# Supplementary Note: Sequence Variants of a Nanobody Against a Cohnella DUF6881 Domain-Containing Protein

The target is a DUF6881 domain-containing protein from Cohnella, and the binder is a nanobody. Structures and binding effects alike are computed here; none has been measured. Residues are numbered sequentially along each chain.

Target sequence: MFIKVIWFHQFVEEPVLLYSELDCERYEIRKIEFFRNNKVGFASEEIECADTALGSQPVPKLTEINKNNEFYGIEISKDEFEVIWKDTLDKLK

Starting binder sequence: QVQLVESGGGSVQAGGSLRLSCAASGVLSNIFNMGWFRQAPGKQREFVAAINLSTGTTYYADSVKGRFTITRDNAKNTMYLQMDSLKPEDTAVYYCNALLSPFAGPKSGYWGQGTQVTVSS

Predicted starting complex, target first:
Amino acid sequence: MFIKVIWFHQFVEEPVLLYSELDCERYEIRKIEFFRNNKVGFASEEIECADTALGSQPVPKLTEINKNNEFYGIEISKDEFEVIWKDTLDKLK
Amino acid sequence: QVQLVESGGGSVQAGGSLRLSCAASGVLSNIFNMGWFRQAPGKQREFVAAINLSTGTTYYADSVKGRFTITRDNAKNTMYLQMDSLKPEDTAVYYCNALLSPFAGPKSGYWGQGTQVTVSS
């Protein structure tokens, strides 16, 4: 399952846009985070970059996340996620 | 700006019970959830349980489902972990945690100093 979440906040050090690949128990297996200062972080079981790390708890359902008006989350296609993942990895090499 | 203080750890025999407390102070308005993690010697810190502060929805690791119960006292900003049917593999330092989002890794958010739980056979 692949999700995209916009997080509306004023923190300097927290991401504003998150992409996650979730396993069947809703744990993250890949993640991409976009920050205010054009910083991008990513993580998988094999690699981590820019202080981004996989979450260590299950991600709540989007219906639960969207009850908080700080967040707006949707399910996305695998293809959309893979494009962003590849672009992020290519730019960091 | 959030401080978390754990209490209630100790030693018990297998099959026993303990109740952990986590008192939270400071600016709590931006906290998405609070929860418990644990770390046994030589192992990575692992998720135990969490509660969403706005909805009350609870989450548990499979290894503790049916044995542990997380609750919150809304008036006291205190979170509890009732641990029943304890096993030697539950032996660990238990950490209270507060996260700003459901996606924060173990490096983000606020952490307590930990409380030791020891379960002897």

## G105->N

In comparison to the parent, here the starting design, the binder carrying G105->N is predicted to show no real change in affinity for the target. Position 105 lies in CDR3. The original glycine makes only light contact with target residues K31, A53, L54 and G55. The asparagine touches K31, E33, D51, T52 and A53 just as lightly. Nearby, binder A104 gains contact with target Q57 and K107 with D51, while F103 loses I65. The new side chain is polar but forms no hydrogen bond in this model, which may be why little changes. The starting design remains the parent.

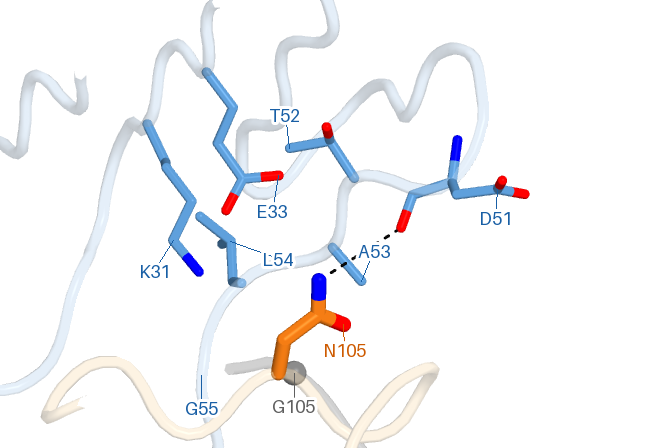
Close-up of G105->N, with the old side chain in gray, the new one in orange and target residues K31, E33, D51, T52, A53, L54 and G55 in blue. These views use one predicted model apiece and draw its polar contacts as dashes; the description keeps to bonds found in a majority of the models.

## N33->Y + G105->N

With N33->Y + G105->N, the association of this binder with the target is predicted to improve. In CDR1, N33 only grazes target Q57, whereas Y33 reaches Q57, P58 and P60, though still lightly. In CDR3, the side chain of N105 now hydrogen-bonds to the backbone of target D51, and the backbones of binder A104 and target S56 also pair. Against this, binder T55 and T57 lose their hydrogen bonds to E64. Since G105->N alone is predicted to be neutral, the gain depends on N33->Y, either by itself or in combination; a broad aromatic ring beside prolines is a plausible contributor. Both mutations are carried forward in the new parent.

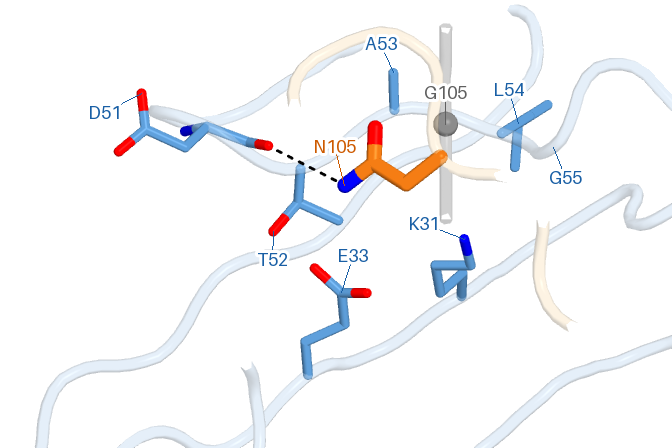
Close-up of G105->N in the double variant, with target residues K31, E33, D51, T52, A53, L54 and G55.

## P102->L

The effect of P102->L on binding, judged against the parent, is predicted to be a large reduction. P102, in CDR3, rests against target P60, I65 and F71. Leucine turns instead to V5 and V59, and its backbone hydrogen-bonds to K31. Y33 gains a hydrogen bond to the backbone of P58 and contact with P60, but binder N30 leaves F11, N52 loses its hydrogen bond to E64, and the backbone pairing of A104 with S56 disappears. Leucine is apolar too, so greasiness is not the issue; losing proline's rigidity may let the loop shift. P102 stays in the parent.

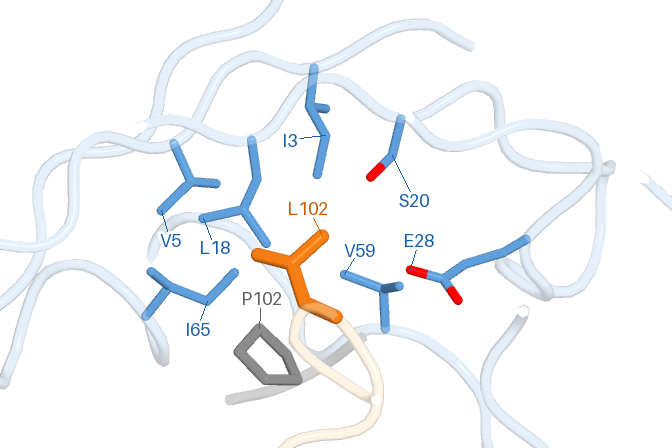
Close-up of P102->L, the old binder laid onto the new pose, with target residues I3, V5, L18, S20, E28, V59 and I65.

## Y33->M + F103->Y

Provided Y33->M + F103->Y is present, the binder's hold on the target is expected to loosen greatly. In the parent, Y33 of CDR1 lightly touches target Q57, P58 and P60, and F103 of CDR3 sits against V5, L18 and V59, an apolar patch. The variant has no reliable modelled placement, so new contacts cannot explain the loss. Nor can the two mutations be told apart: one removes an aromatic ring near the prolines, the other adds a hydroxyl beside the apolar patch. The parent is unchanged.

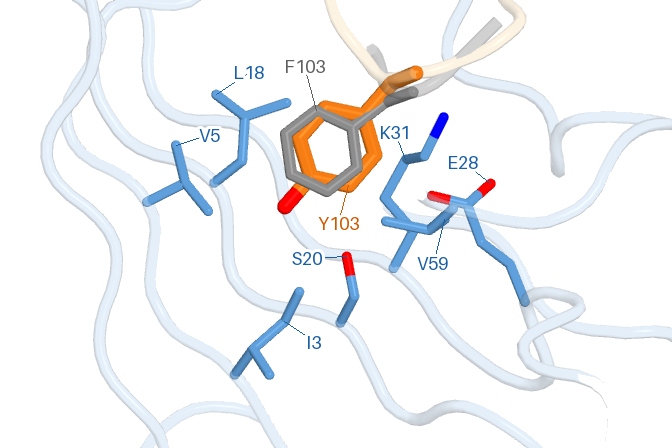
Close-up of F103->Y in the variant that also carries Y33->M, with target residues I3, V5, L18, S20, E28, K31 and V59.

## Y59->H + F103->Y

In comparison to the parent, the binder carrying Y59->H + F103->Y shows a large predicted loss of affinity for the target. Y59, in CDR2, leans on target P58, while F103 again occupies the patch of V5, L18 and V59. The model gives no trustworthy position for either replacement, so the contacts leave the result unexplained. Histidine is smaller and more polar than tyrosine, which could weaken the contact with proline, but F103->Y is present as well and the blame cannot be divided. The parent keeps Y59 and F103.

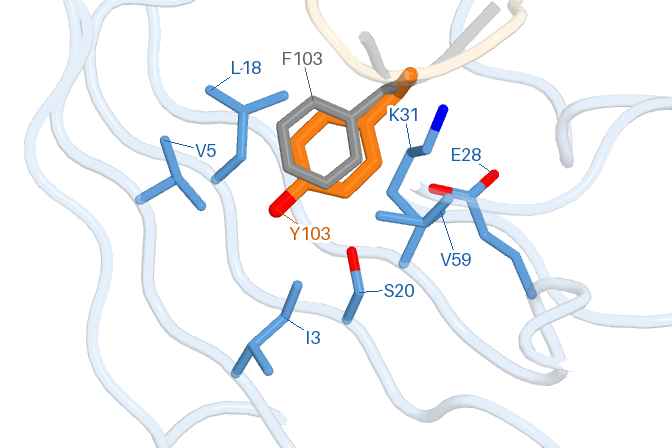
Close-up of F103->Y in the variant that also carries Y59->H, with target residues I3, V5, L18, S20, E28, K31 and V59.

## F103->Y

With F103->Y alone, the association of this binder with the target is predicted to deteriorate badly. This single mutation isolates the change shared by the two preceding variants, and it is enough for a large loss without any partner. Those pairs therefore say little about Y33->M or Y59->H. F103 meets target V5, L18 and V59, all apolar. Tyrosine keeps the ring but adds a polar hydroxyl, which probably sits poorly among such neighbors. This remains an inference, because the variant's pose is not reliable. F103 is retained.

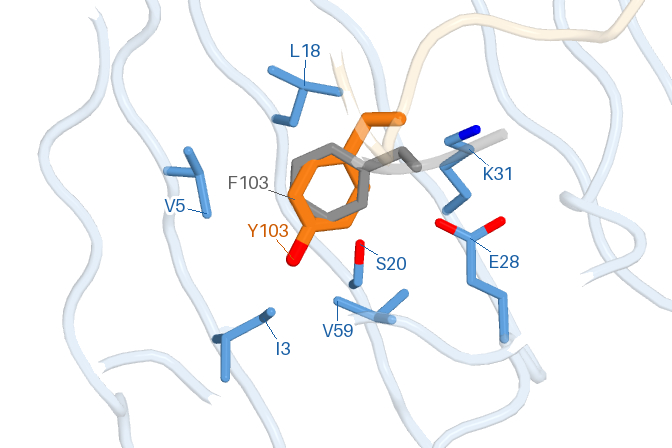
Close-up of F103->Y as a single mutation, with target residues I3, V5, L18, S20, E28, K31 and V59.

## L100->M + N105->S

The effect of L100->M + N105->S on binding, judged against the parent, is a predicted reduction. Both positions are in CDR3. M100 keeps all the contacts of L100, with target W7, F11 and E14. S105 does not replace N105 so well: the hydrogen bond to the backbone of D51 is gone, leaving light contact with K31 and A53. Binder F37 also leaves S56, although Y33 gains contact with P60 and the backbone of G109 hydrogen-bonds to E14. The contacts point toward serine's shorter side chain as the weaker element, but the pair does not prove it. Neither mutation is kept.

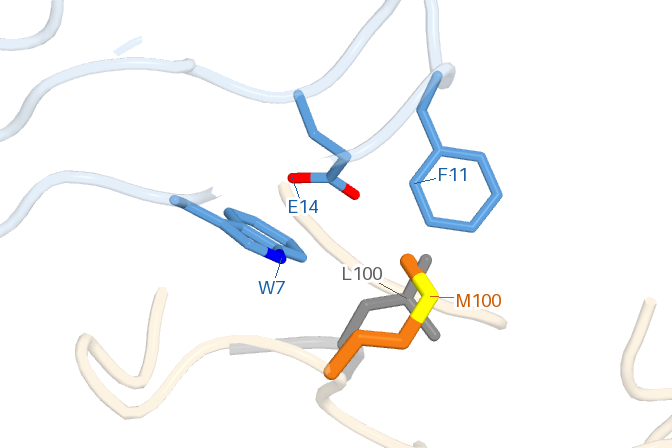
Close-up of L100->M in the variant that also carries N105->S, with target residues W7, F11 and E14.

## N105->V

Provided N105->V is present, the binder's hold on the target is expected to loosen greatly. In the parent, the side chain of N105 hydrogen-bonds to the backbone of target D51. Valine's apolar side chain cannot form such a bond, and this is the likeliest reason for the loss. The new pose is too uncertain to show what valine touches instead, so the account rests on what the parent had. N105 stays.

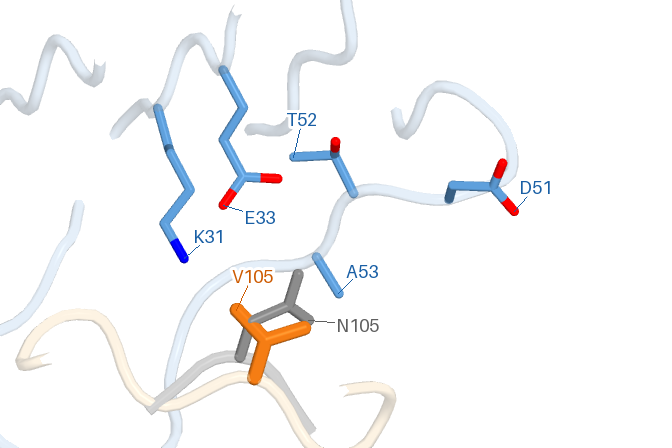
Close-up of N105->V, with target residues K31, E33, D51, T52 and A53.

## S101->P + K107->R

In comparison to the parent, the binder carrying S101->P + K107->R shows a large predicted loss of affinity for the target. In CDR3, S101 touches target W7 and F71; P101 keeps only W7. K107 forms a salt bridge with E48, hydrogen-bonds to the backbone of A50, and contacts D51 and A53. R107 retains the positive charge but is left with D51 alone, including a hydrogen bond to its backbone. Elsewhere, N52 loses its hydrogen bond to E64, while Y33 gains one to the backbone of P58. The missing salt bridge is a plausible cost, yet the mutations came together and their shares are unknown. The parent stands.

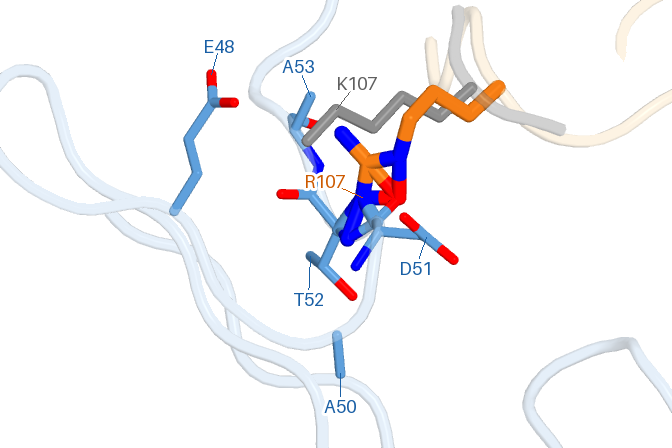
Close-up of K107->R in the variant that also carries S101->P, with target residues E48, A50, D51, T52 and A53.

## Y59->W + A104->S

With Y59->W + A104->S, the association of this binder with the target is predicted to deteriorate badly. Y59 of CDR2 contacts target P58. A104 of CDR3 pairs backbone to backbone with S56 and touches Q57. Tryptophan is larger than tyrosine, and serine brings a hydroxyl where alanine has none, so either could disturb a close fit. No dependable pose exists for the variant, however, and the contacts cannot settle which mutation matters. Y59 and A104 are both retained.

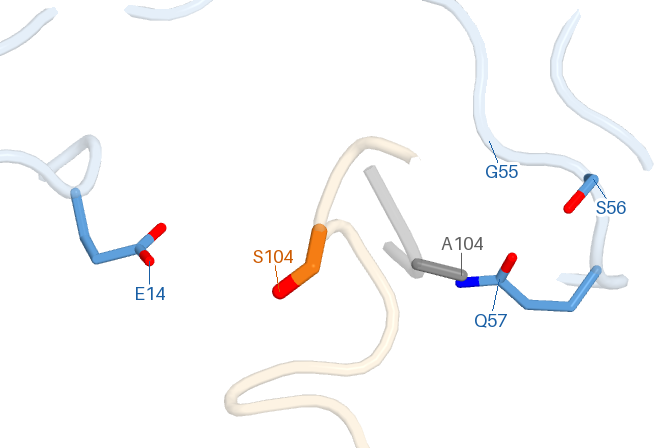
Close-up of A104->S in the variant that also carries Y59->W, with target residues E14, G55, S56 and Q57.

## N105->S

The effect of N105->S on binding, judged against the parent, is predicted to be a large reduction. S105 loses the side-chain hydrogen bond to the backbone of target D51 and only brushes K31, D51, A53 and G55. A new hydrogen bond from the backbone of binder G109 to E14 does not make up for it. Serine is polar like asparagine but shorter, which probably explains the lost bond. The loss is larger than for L100->M + N105->S, so nothing here marks methionine at 100 as harmful. N105 remains in the parent.

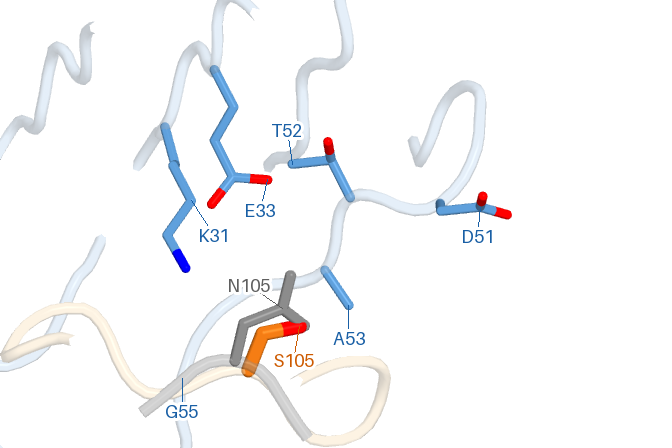
Close-up of N105->S, with target residues K31, E33, D51, T52, A53 and G55.

## A104->S

Provided A104->S is present, the binder's hold on the target is expected to loosen, though less than with Y59->W + A104->S. The backbone pairing with target S56 is lost, and the contact with Q57 weakens to a light touch shared with K31 and G55. Serine's added hydroxyl finds no hydrogen bond in the model, so it may cost more than it brings. The larger loss in the earlier pair suggests that Y59->W adds harm of its own, without proving it. A104 is kept.

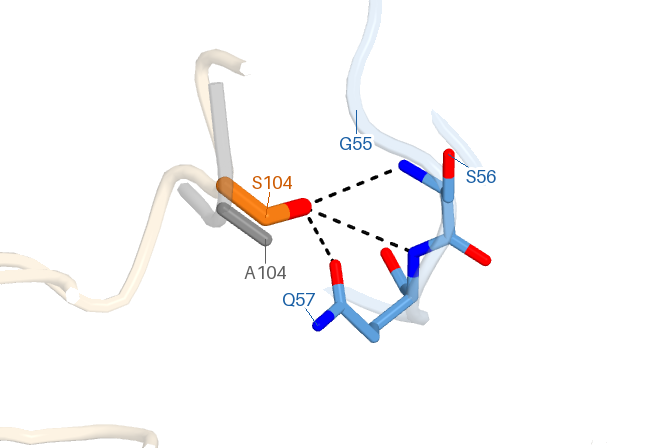
Close-up of A104->S as a single mutation, with target residues G55, S56 and Q57.

## S101->K + F103->W

In comparison to the parent, the binder carrying S101->K + F103->W shows a large predicted loss of affinity for the target. S101 lies against target W7 and F71, and F103 against V5, L18 and V59. Lysine puts a long, charged side chain where a small one sat, and tryptophan is bulkier than phenylalanine. Either change could upset the fit, but the pose is unreliable and the two are not separated. The parent is unchanged.

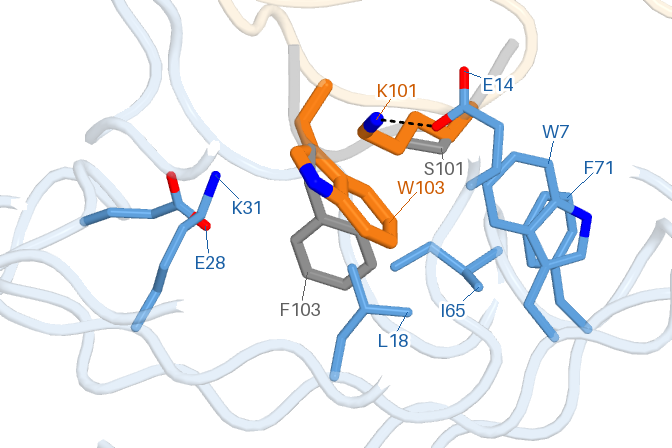
Close-up of S101->K + F103->W, with target residues W7, E14, L18, E28, K31, I65 and F71.

## F103->V

With F103->V, the association of this binder with the target is predicted to improve. V103 still contacts target L18 and V59, though not V5. Around it, the backbone of A104 hydrogen-bonds to K31 and pairs with the backbone of G55, and N105 gains a hydrogen bond to E33. Some contacts go: F32 with F71, F37 with S56, and F47 with Q57. Valine is smaller than phenylalanine but equally free of polar groups, so it probably suits the apolar patch while letting the loop settle closer. V103 joins Y33 and N105 in the new parent.

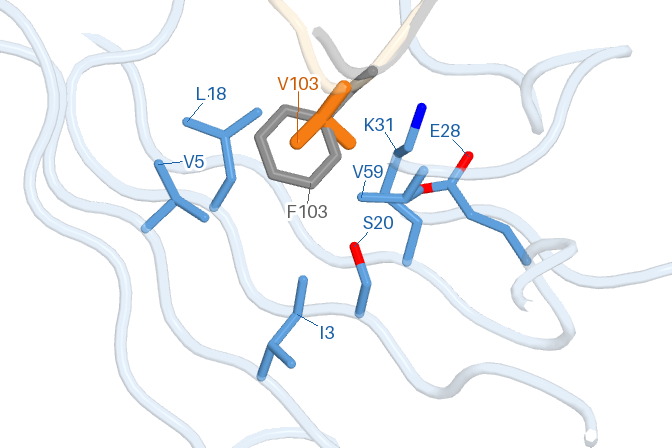
Close-up of F103->V, with target residues I3, V5, L18, S20, E28, K31 and V59.

## N52->H + T55->D

The effect of N52->H + T55->D on binding, judged against the parent, is a predicted reduction. Both positions are in CDR2, facing target E64. H52 keeps the hydrogen bond that N52 makes to E64, but D55 holds no lasting contact where T55 had a slight one. Binder N30 gains hydrogen bonds to N68 and E70, yet CDR3 loses the A104 pairing with G55, the N105 bond to the backbone of A53, and the K107 salt bridge with E48. Aspartate and E64 are both negative, so repulsion is a reasonable suspicion, although the mutations were not separated. Neither is carried forward.

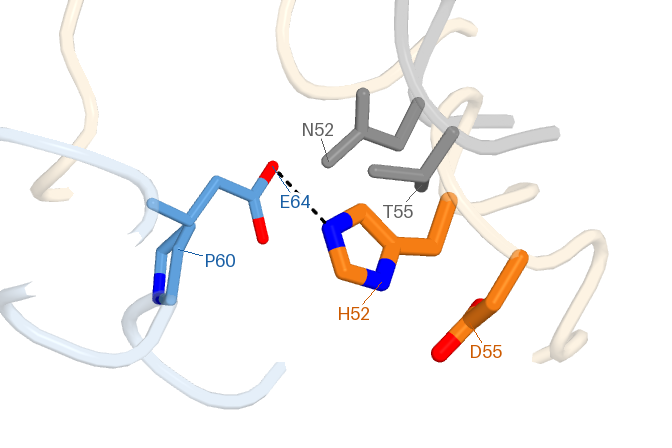
Close-up of N52->H + T55->D, with target residues P60 and E64.

## F32->Y + T55->N

Provided F32->Y + T55->N is present, the binder's hold on the target is expected to tighten. In CDR1, F32 lightly touches target P60 and E64, while Y32 settles against F71. In CDR2, N55 hydrogen-bonds to E64, which T55 only grazes; N52 loses its own bond to E64 in exchange. An uncharged amide can bond to the acid without repelling it, and the tyrosine ring suits an aromatic neighbor, but the gain belongs to the pair. Both mutations are kept.

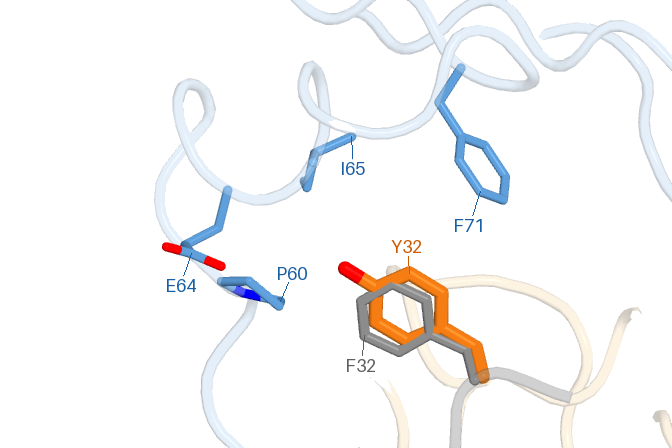
Close-up of F32->Y in the variant that also carries T55->N, with target residues P60, E64, I65 and F71.

## Final design

The last variant is the overall best, with a large predicted improvement over the starting design. It carries F32->Y, N33->Y, T55->N, F103->V and G105->N.

Final binder sequence: QVQLVESGGGSVQAGGSLRLSCAASGVLSNIYYMGWFRQAPGKQREFVAAINLSNGTTYYADSVKGRFTITRDNAKNTMYLQMDSLKPEDTAVYYCNALLSPVANPKSGYWGQGTQVTVSS

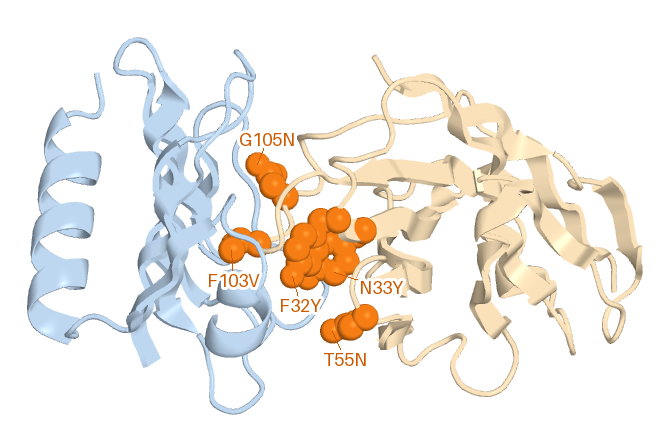
The whole final complex, with the target in pale blue, the binder in pale orange and the side chains that differ from the start as orange spheres.

## What this target wants from a binder

The predictions favor a nanobody whose CDR3 carries most of the interface. Position 103 faces target L18 and V59 and calls for a compact, purely apolar side chain: valine is preferred to phenylalanine, tyrosine is strongly disfavored, and tryptophan fails in company with S101->K. Position 105 favors asparagine, whose side chain can hydrogen-bond to E33 and to the backbones of D51 and A53. Serine and valine do poorly there once Y33 is present, although glycine matches asparagine in the starting design.

Proline at 102, against P60, I65 and F71, is preferred to leucine, and alanine at 104 to serine. Leucine at 100 serves well beside W7 and F11; methionine is not shown to be worse. Small S101 and the lysine at 107, which bridges to E48, are best left alone, though their replacements were tried only in pairs.

Around E64, the predictions favor a neutral hydrogen-bonding side chain at 55 and caution against an acid. Aromatic residues at 32, 33 and 59 suit the prolines and F71, but the evidence is less direct, since every change at these positions came with another. Above all, the predictions advise against polar groups in the L18 and V59 patch and against giving up the hydrogen bonds of the 104 to 107 stretch.